# Shaping a nanobody against a HigA antidote protein

A phenylalanine on one helix of this bacterial HigA-family addiction module antidote protein offers a binder a flat, hydrophobic surface. Around it lie leucines, charged and polar side chains, and the protein's N-terminal loop.

Target: MAPVSHPGRLLKRELAARKLSANRLALDIGVPSGRITDILNGRRSITADTAVRLGRYFGNAPQFWLDLQSQYDIAVIERDKGAEIDRQVRPADAA

Starting nanobody: EVQLVESGGGLVQAGGSLRLSCVASGIIISSHVMAWYRQPPGNERDWVATILPKGPHAADSVKGRFTVSRDNAKNTLYLQMNSLEPEDTATYYCWDVNNDIWGQGTLVTVSS

Structure prediction before any mutation:
């Protein structure tokens, strides 16, 4: 079973590479520091608002951060509930 | 043991191309978030590109010139670098974000 990667891990690496604190990032993108620390610790999802702010700051597309979040959310559900969902969901009949 | 091994670095003239490889052993990377970072001499490590199962993303500074891809059959991550500039000189690292494992890096030197 592959480990699941929260977007906060990649954000944590970016901060380390730039020698930025969570508080400095929060100030620089205009959000409360608790939002950033919660994302870094895997307790909070990256929203569109945060994704746009991070994209402007780091020079990447906001969709990058949202894709990371979407991949994480799906992976968690597959890991935790995939078998249950397979039992409960009947695939649609195309014809 | 789990390892990521980069290769393909070297000396190239400005305008040239290189393809970097990162071969994974001990793990399967096909569904992982994988990334390339680079560290220019005397500078901080910078993000270059990331590939998700959904597809690749690249930094604005390399967009259109660098392409990240993977070959799941070979358990290998690639970075195709075109139109190289002296500013691209750096040690390039691959990173398995899921496992938090880095390779040891491969040096790329772009001469003018």

Numbering is sequential along each chain, rather than following an antibody scheme. All structures and binding effects here are computed predictions, not measurements.

Initially, the nanobody's W47, T50 and H57 gather around that phenylalanine, target F64. CDR2 also reaches target D67, L68 and Q71, while CDR3 meets P3, R9, L10 and R13. Each variant is compared with the template, the best design up to that point.

## H57S

Replacing H57 with serine in CDR2 is expected to hurt binding severely. The histidine rests against target F64 and hydrogen-bonds to D67. Serine is polar but much shorter and has no ring, so it probably cannot serve both partners. The variant cannot be placed reliably on the target, and the template stays.

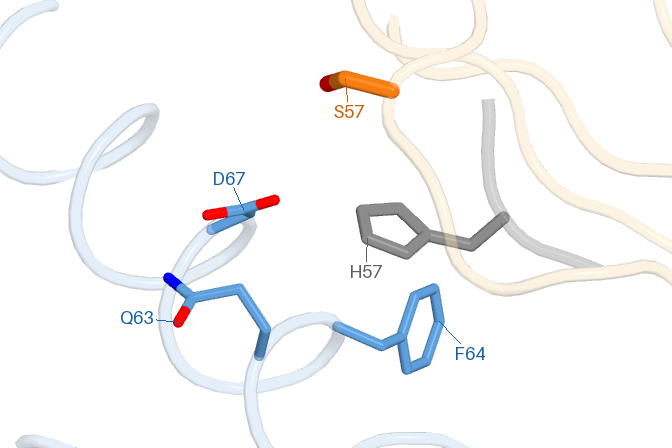
H57S overlaid on the earlier design's pose, with the old side chain gray, the new one orange, and target Q63, F64 and D67 blue. The close-ups each come from a single predicted structure, whose polar contacts are dashed; the text goes by what most predictions agree on, which may be fewer bonds.

## V33S

V33S, in CDR1, makes a far poorer predicted binder. Valine supplies a branched hydrocarbon surface to target L68. With serine the binding pose becomes uncertain, plausibly because a small hydroxyl-bearing side chain covers a leucine poorly. V33 is retained.

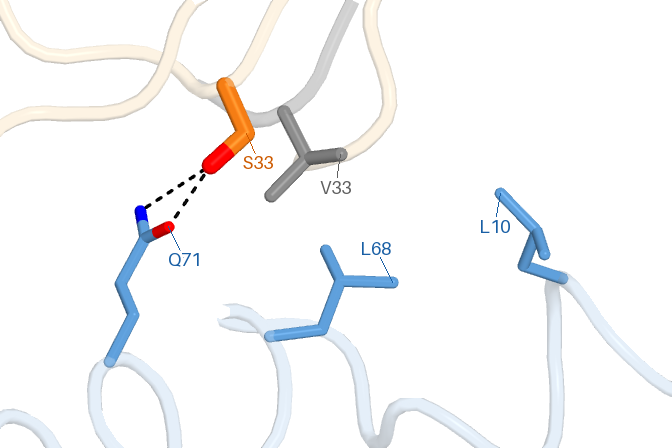
V33S beside target L10, L68 and Q71.

## H32N

Predicted binding is essentially unchanged by H32N. This CDR1 histidine only grazes target A2, and asparagine makes no consistent contact, so little seems to be at stake. Elsewhere, framework E44 comes to rest against target A17. The substitution is not adopted.

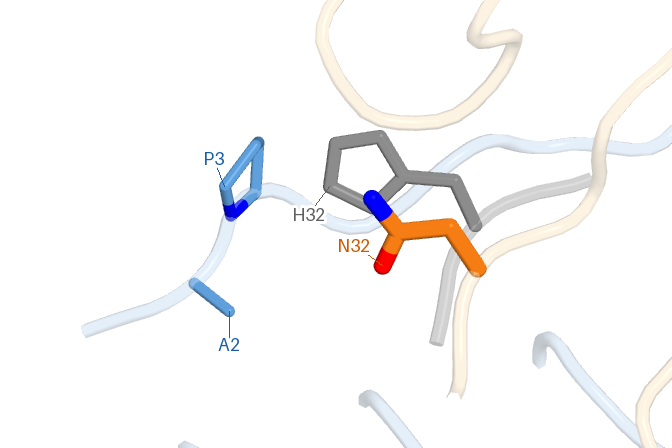
H32N near target A2 and P3.

## N98Y + N99Q + D100W

Together, these CDR3 substitutions are expected to hurt greatly. In the template, N98 hydrogen-bonds to the backbone of target P3 and uses its own backbone to bond to R9. N99 brushes both residues, and D100 brushes R9. The variant has no dependable pose. Two large aromatics may crowd this polar junction, though the effects cannot be separated, and all three changes are dropped.

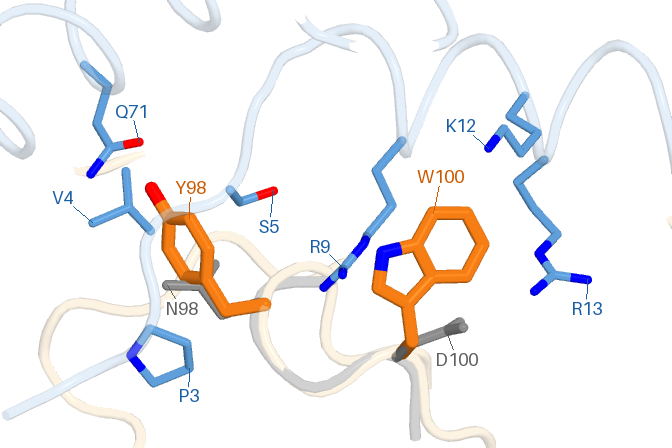
N98Y and D100W overlaid on the earlier design's pose, near target P3, S5, R9 and R13.

## S31A + L52V + N99I

This combination is a poorer predicted binder. The template's S31 and N99 touch the target only lightly, whereas L52 in CDR2 lies against target D67 and L68. Shortening it to valine could leave a gap, but the variant's placement is uncertain and either accompanying substitution could contribute. The template is unchanged.

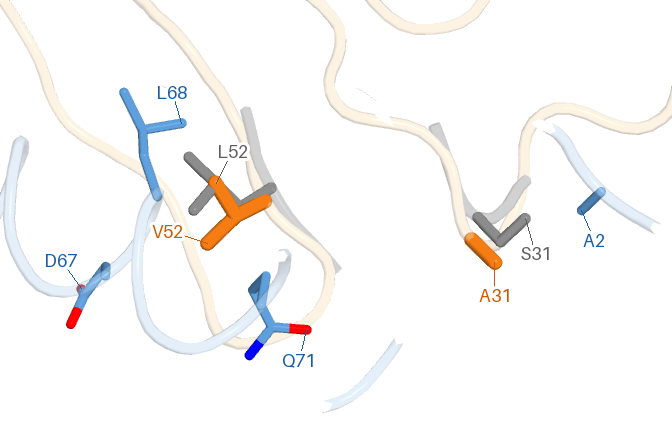
L52V and S31A with target A2, D67, L68 and Q71.

## I29F + P53I + N98D

These three substitutions, one in each CDR, are expected to help. At position 98, aspartate keeps the backbone bond to target R9 and trades the hydrogen bond to P3 for close packing there. It also hydrogen-bonds to target S5, including its backbone. A carboxylate is well suited to accepting bonds from a serine hydroxyl and a backbone amide.

I53 preserves proline's contact with target Q71 and adds a backbone hydrogen bond to it, perhaps helped by the removal of proline's constraining ring. The binder's S31 also bonds to Q71 through its backbone, and E44 meets target A17. Position 29 has no consistent contact before or after. No single substitution can be credited, and all three enter the template.

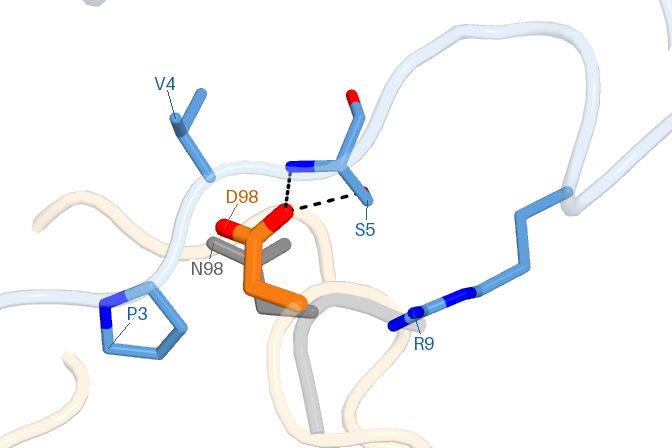
N98D beside target P3, V4, S5 and R9.

## H32N + H57Y + N99R

A better predicted binder results from this trio. Like histidine, Y57 lies against target F64 and hydrogen-bonds to D67. It gives up contact with Q63 but now also presses against D67. Tyrosine combines an aromatic ring with a hydrogen-bond donor, which suits this pair of neighbors.

In CDR3, R99 settles against target P3, where asparagine only skimmed P3 and R9. Position 32 shifts its faint contact from target Q71 to P3, and the binder's W47 loses contact with F64. H32N made no appreciable difference earlier, which points toward the other two substitutions without separating them. All three are carried forward.

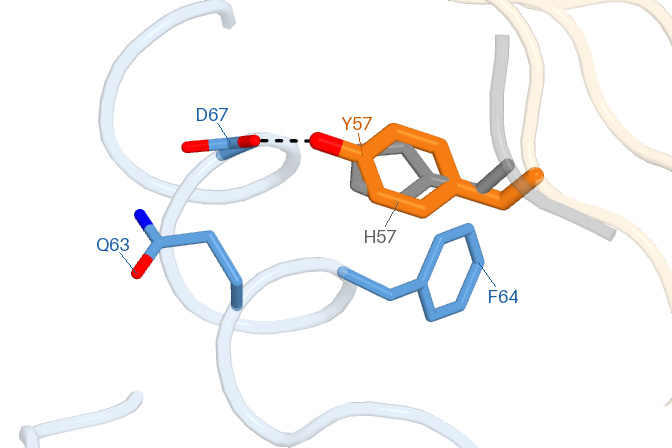
H57Y with target Q63, F64 and D67.

## S31R

S31R leaves predicted binding about where it was. Both serine and arginine hydrogen-bond to target Q71 through their backbone, which may explain why such different CDR1 side chains are tolerated. Elsewhere, the binder's D98 loses its packing against target P3. The template keeps serine.

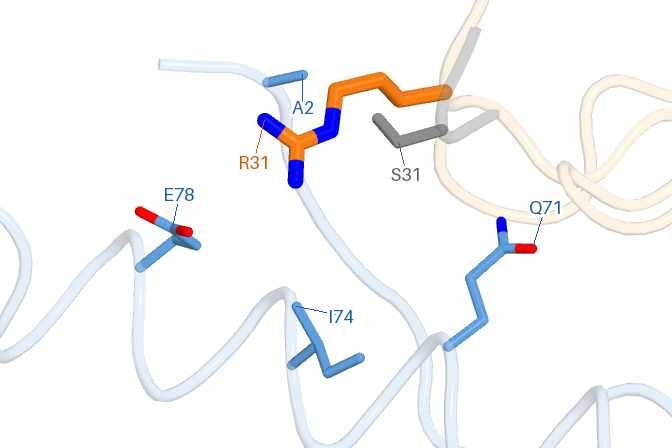
S31R near target A2, Q71, I74 and E78.

## Y57M

Methionine in place of Y57 is expected to hurt badly. It could offer hydrophobic surface to target F64, but it has neither tyrosine's flat ring nor a hydroxyl to donate a hydrogen bond to D67. No reliable pose emerges, suggesting that hydrophobicity alone is insufficient here. Tyrosine stays.

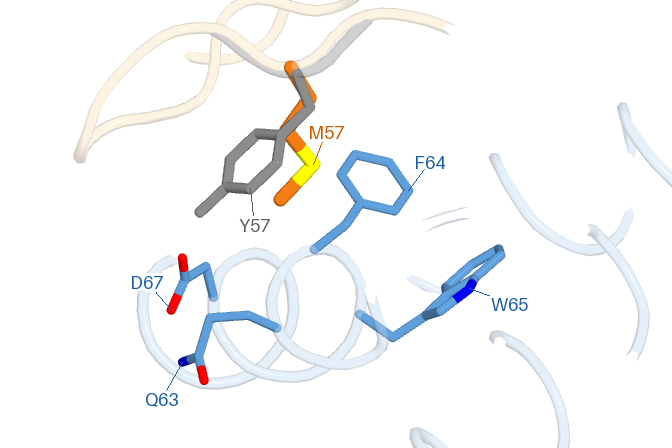
Y57M overlaid on the earlier design's pose, beside target Q63, F64, W65 and D67.

## D100N

The D100N variant is a much poorer predicted binder. In the current template, D100 of CDR3 lies against target R9, and with asparagine the pose is uncertain. The two side chains are nearly the same size, so the lost negative charge beside an arginine is a plausible cause, although no salt bridge is modeled. Aspartate is kept.

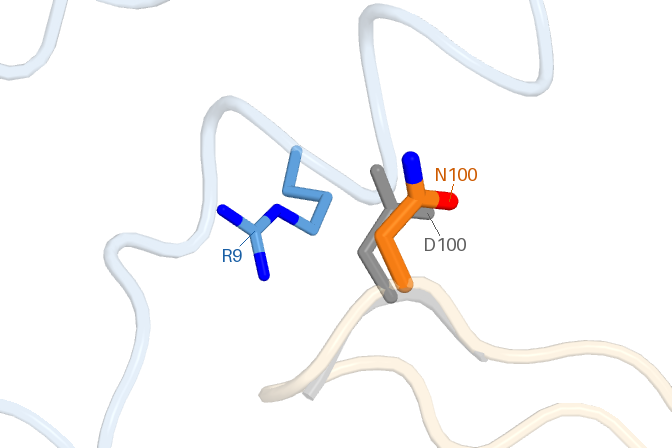
D100N overlaid on the earlier design's pose, next to target R9.

## N32Y + L52M + D98M

Predicted binding falls sharply with this set. The template's N32 only grazes target P3, but L52 contacts D67 and L68, and D98 nestles against P3 and V4 while bonding to S5 and R9. Methionine cannot reproduce a carboxylate's hydrogen bonds, and at position 52 it changes the packing shape. With no trustworthy pose and three simultaneous changes, the cause remains open. None is adopted.

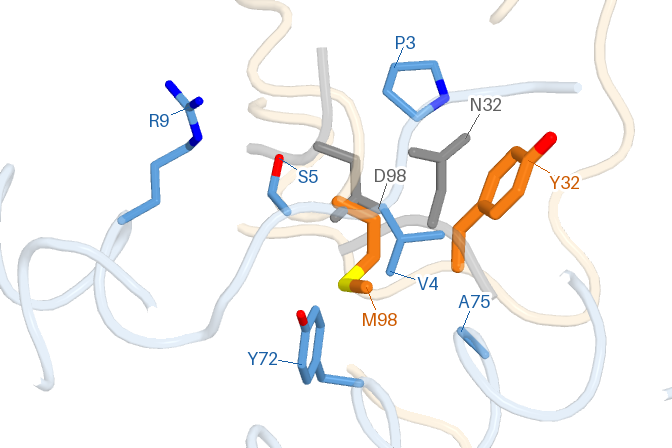
D98M and N32Y with target P3, V4, S5, R9, Y72 and A75.

## T50V

On its own, T50V in CDR2 is expected to help. Threonine contacts target F64, while valine contacts both F64 and L10. Nearby, the binder's W47 regains F64 and L52 reaches it too. Exchanging a hydroxyl for a methyl preserves the branched shape and probably completes a hydrophobic cluster around the phenylalanine. This variant becomes the template.

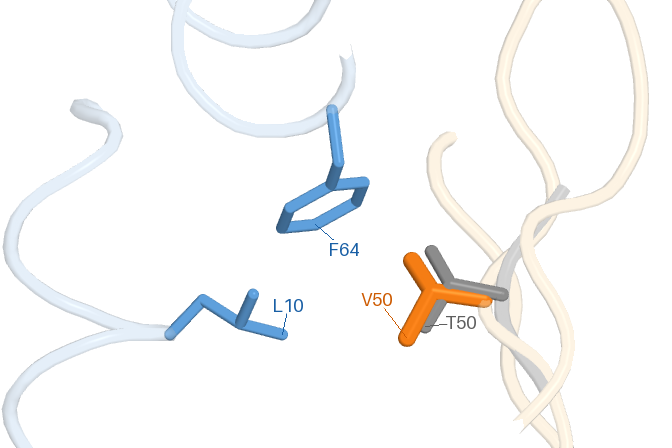
T50V beside target L10 and F64.

## L52F + Y57R + V97S

Combining these substitutions gives a far poorer predicted binder. The template's L52 and Y57 both contact target F64 and D67, while V97 in CDR3 leans on R9 and bonds to it through its backbone. Arginine could in principle pair with D67 but lacks an aromatic ring, and serine offers less packing surface than valine. The variant's pose is too uncertain to test these explanations, and the template stands.

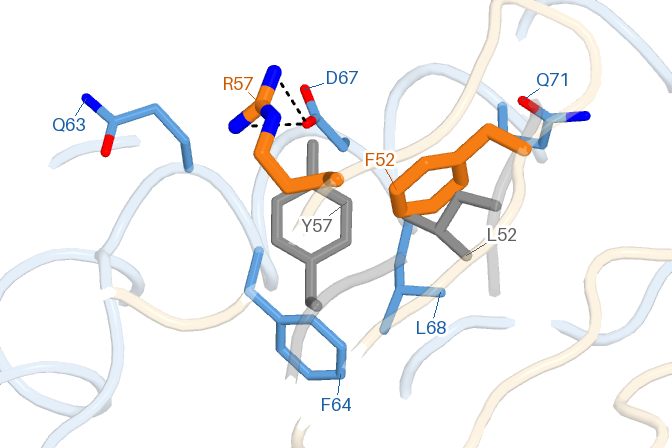
L52F and Y57R among target Q63, F64, D67, L68 and Q71.

## D100N

With V50 now in the template, D100N is again expected to hurt severely. Aspartate still rests against target R9, and the neutral amide again leaves the pose unresolved. The repeat supports a role for charge at this position, and D100 remains.

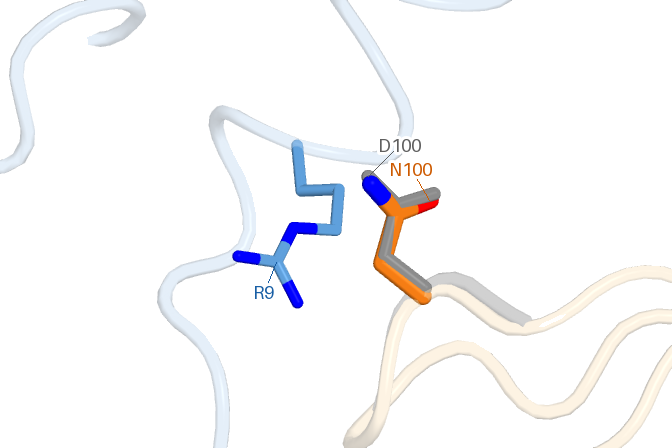
D100N overlaid on the earlier design's pose, with target R9.

## L52F

Taken alone, L52F greatly weakens predicted binding. Yet phenylalanine keeps leucine's contacts with target F64, D67 and L68 and extends to Q71, so the contacts do not explain the loss. The rigid ring may fit less comfortably, a reminder that touching more residues need not improve a design. Leucine is retained.

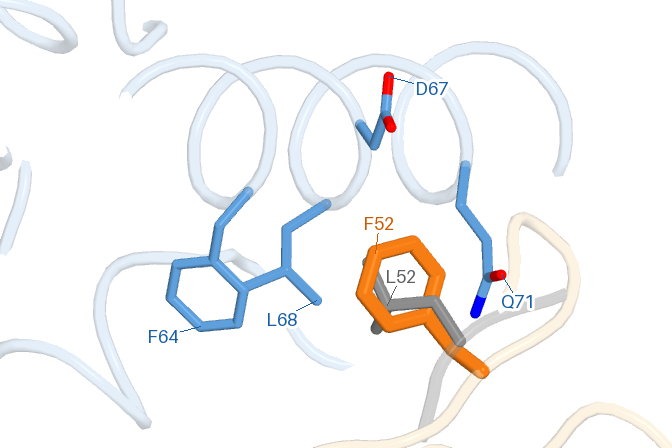
L52F against target F64, D67, L68 and Q71.

## Y57T

A large predicted loss of binding follows Y57T. Threonine has a hydroxyl, but it is probably too short to cover target F64 and reach D67 as tyrosine does. As with serine and methionine here, the variant has no reliable pose. The template keeps Y57.

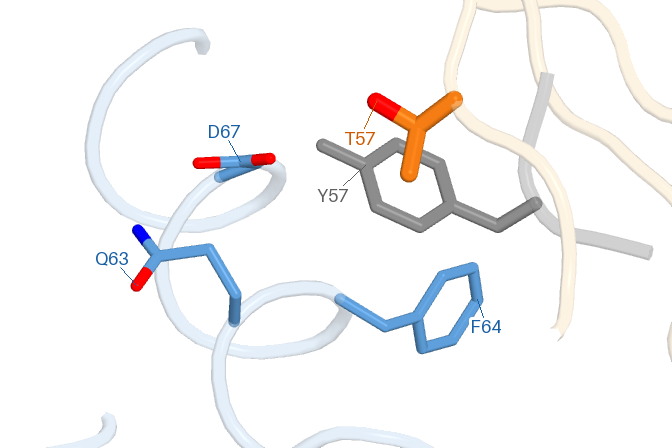
Y57T beside target Q63, F64 and D67.

## The resulting design

The best design carries I29F + H32N + T50V + P53I + H57Y + N98D + N99R. It is a far better predicted binder than the starting nanobody, and its interface is modeled with confidence.

Final nanobody: EVQLVESGGGLVQAGGSLRLSCVASGIIFSSNVMAWYRQPPGNERDWVAVILIKGPYAADSVKGRFTVSRDNAKNTLYLQMNSLEPEDTATYYCWDVDRDIWGQGTLVTVSS

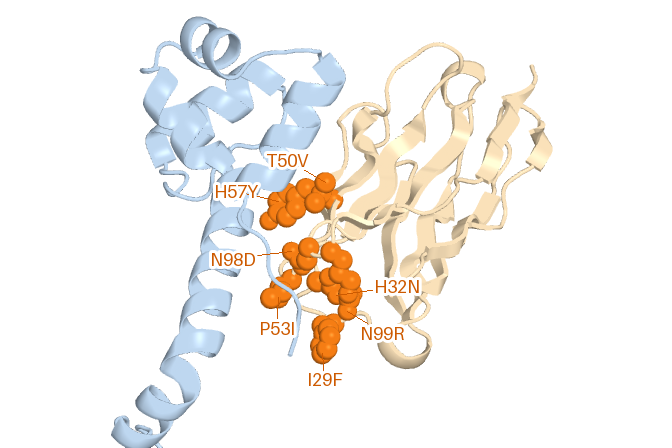
The final complex, with the target pale blue, the binder pale orange, and side chains that differ from the start as orange spheres.

## What this target wants

The predictions favor close hydrophobic packing over target L10, F64 and L68, supplied by the binder's V33, W47, V50 and L52. Valine outperforms threonine at 50 and serine at 33. Leucine is preferred at 52: phenylalanine fares poorly, as do combinations containing valine or methionine.

At binder position 57, they favor an aromatic side chain that can also hydrogen-bond to target D67, such as tyrosine or histidine. Serine, threonine and methionine are best avoided. Nearby, the binder's K54 forms a salt bridge with D67, and the backbones of S31 and I53 engage target Q71.

In CDR3, the favored design has aspartate at 98, bonding to target S5 and R9, and aspartate at 100, where even asparagine is costly. The binder's F29 and R99 rest against target P3, though neither was tested alone. Its W95, W102 and Y37 cover target R13, with Y37 also bonding to E14 and E44 pairing with K19; these binder positions were never varied.

Positions 31 and 32 appear more forgiving. Overall, the predictions favor a snug hydrophobic center bordered by well-placed polar groups, and disfavor removing those groups or adding bulk at position 52.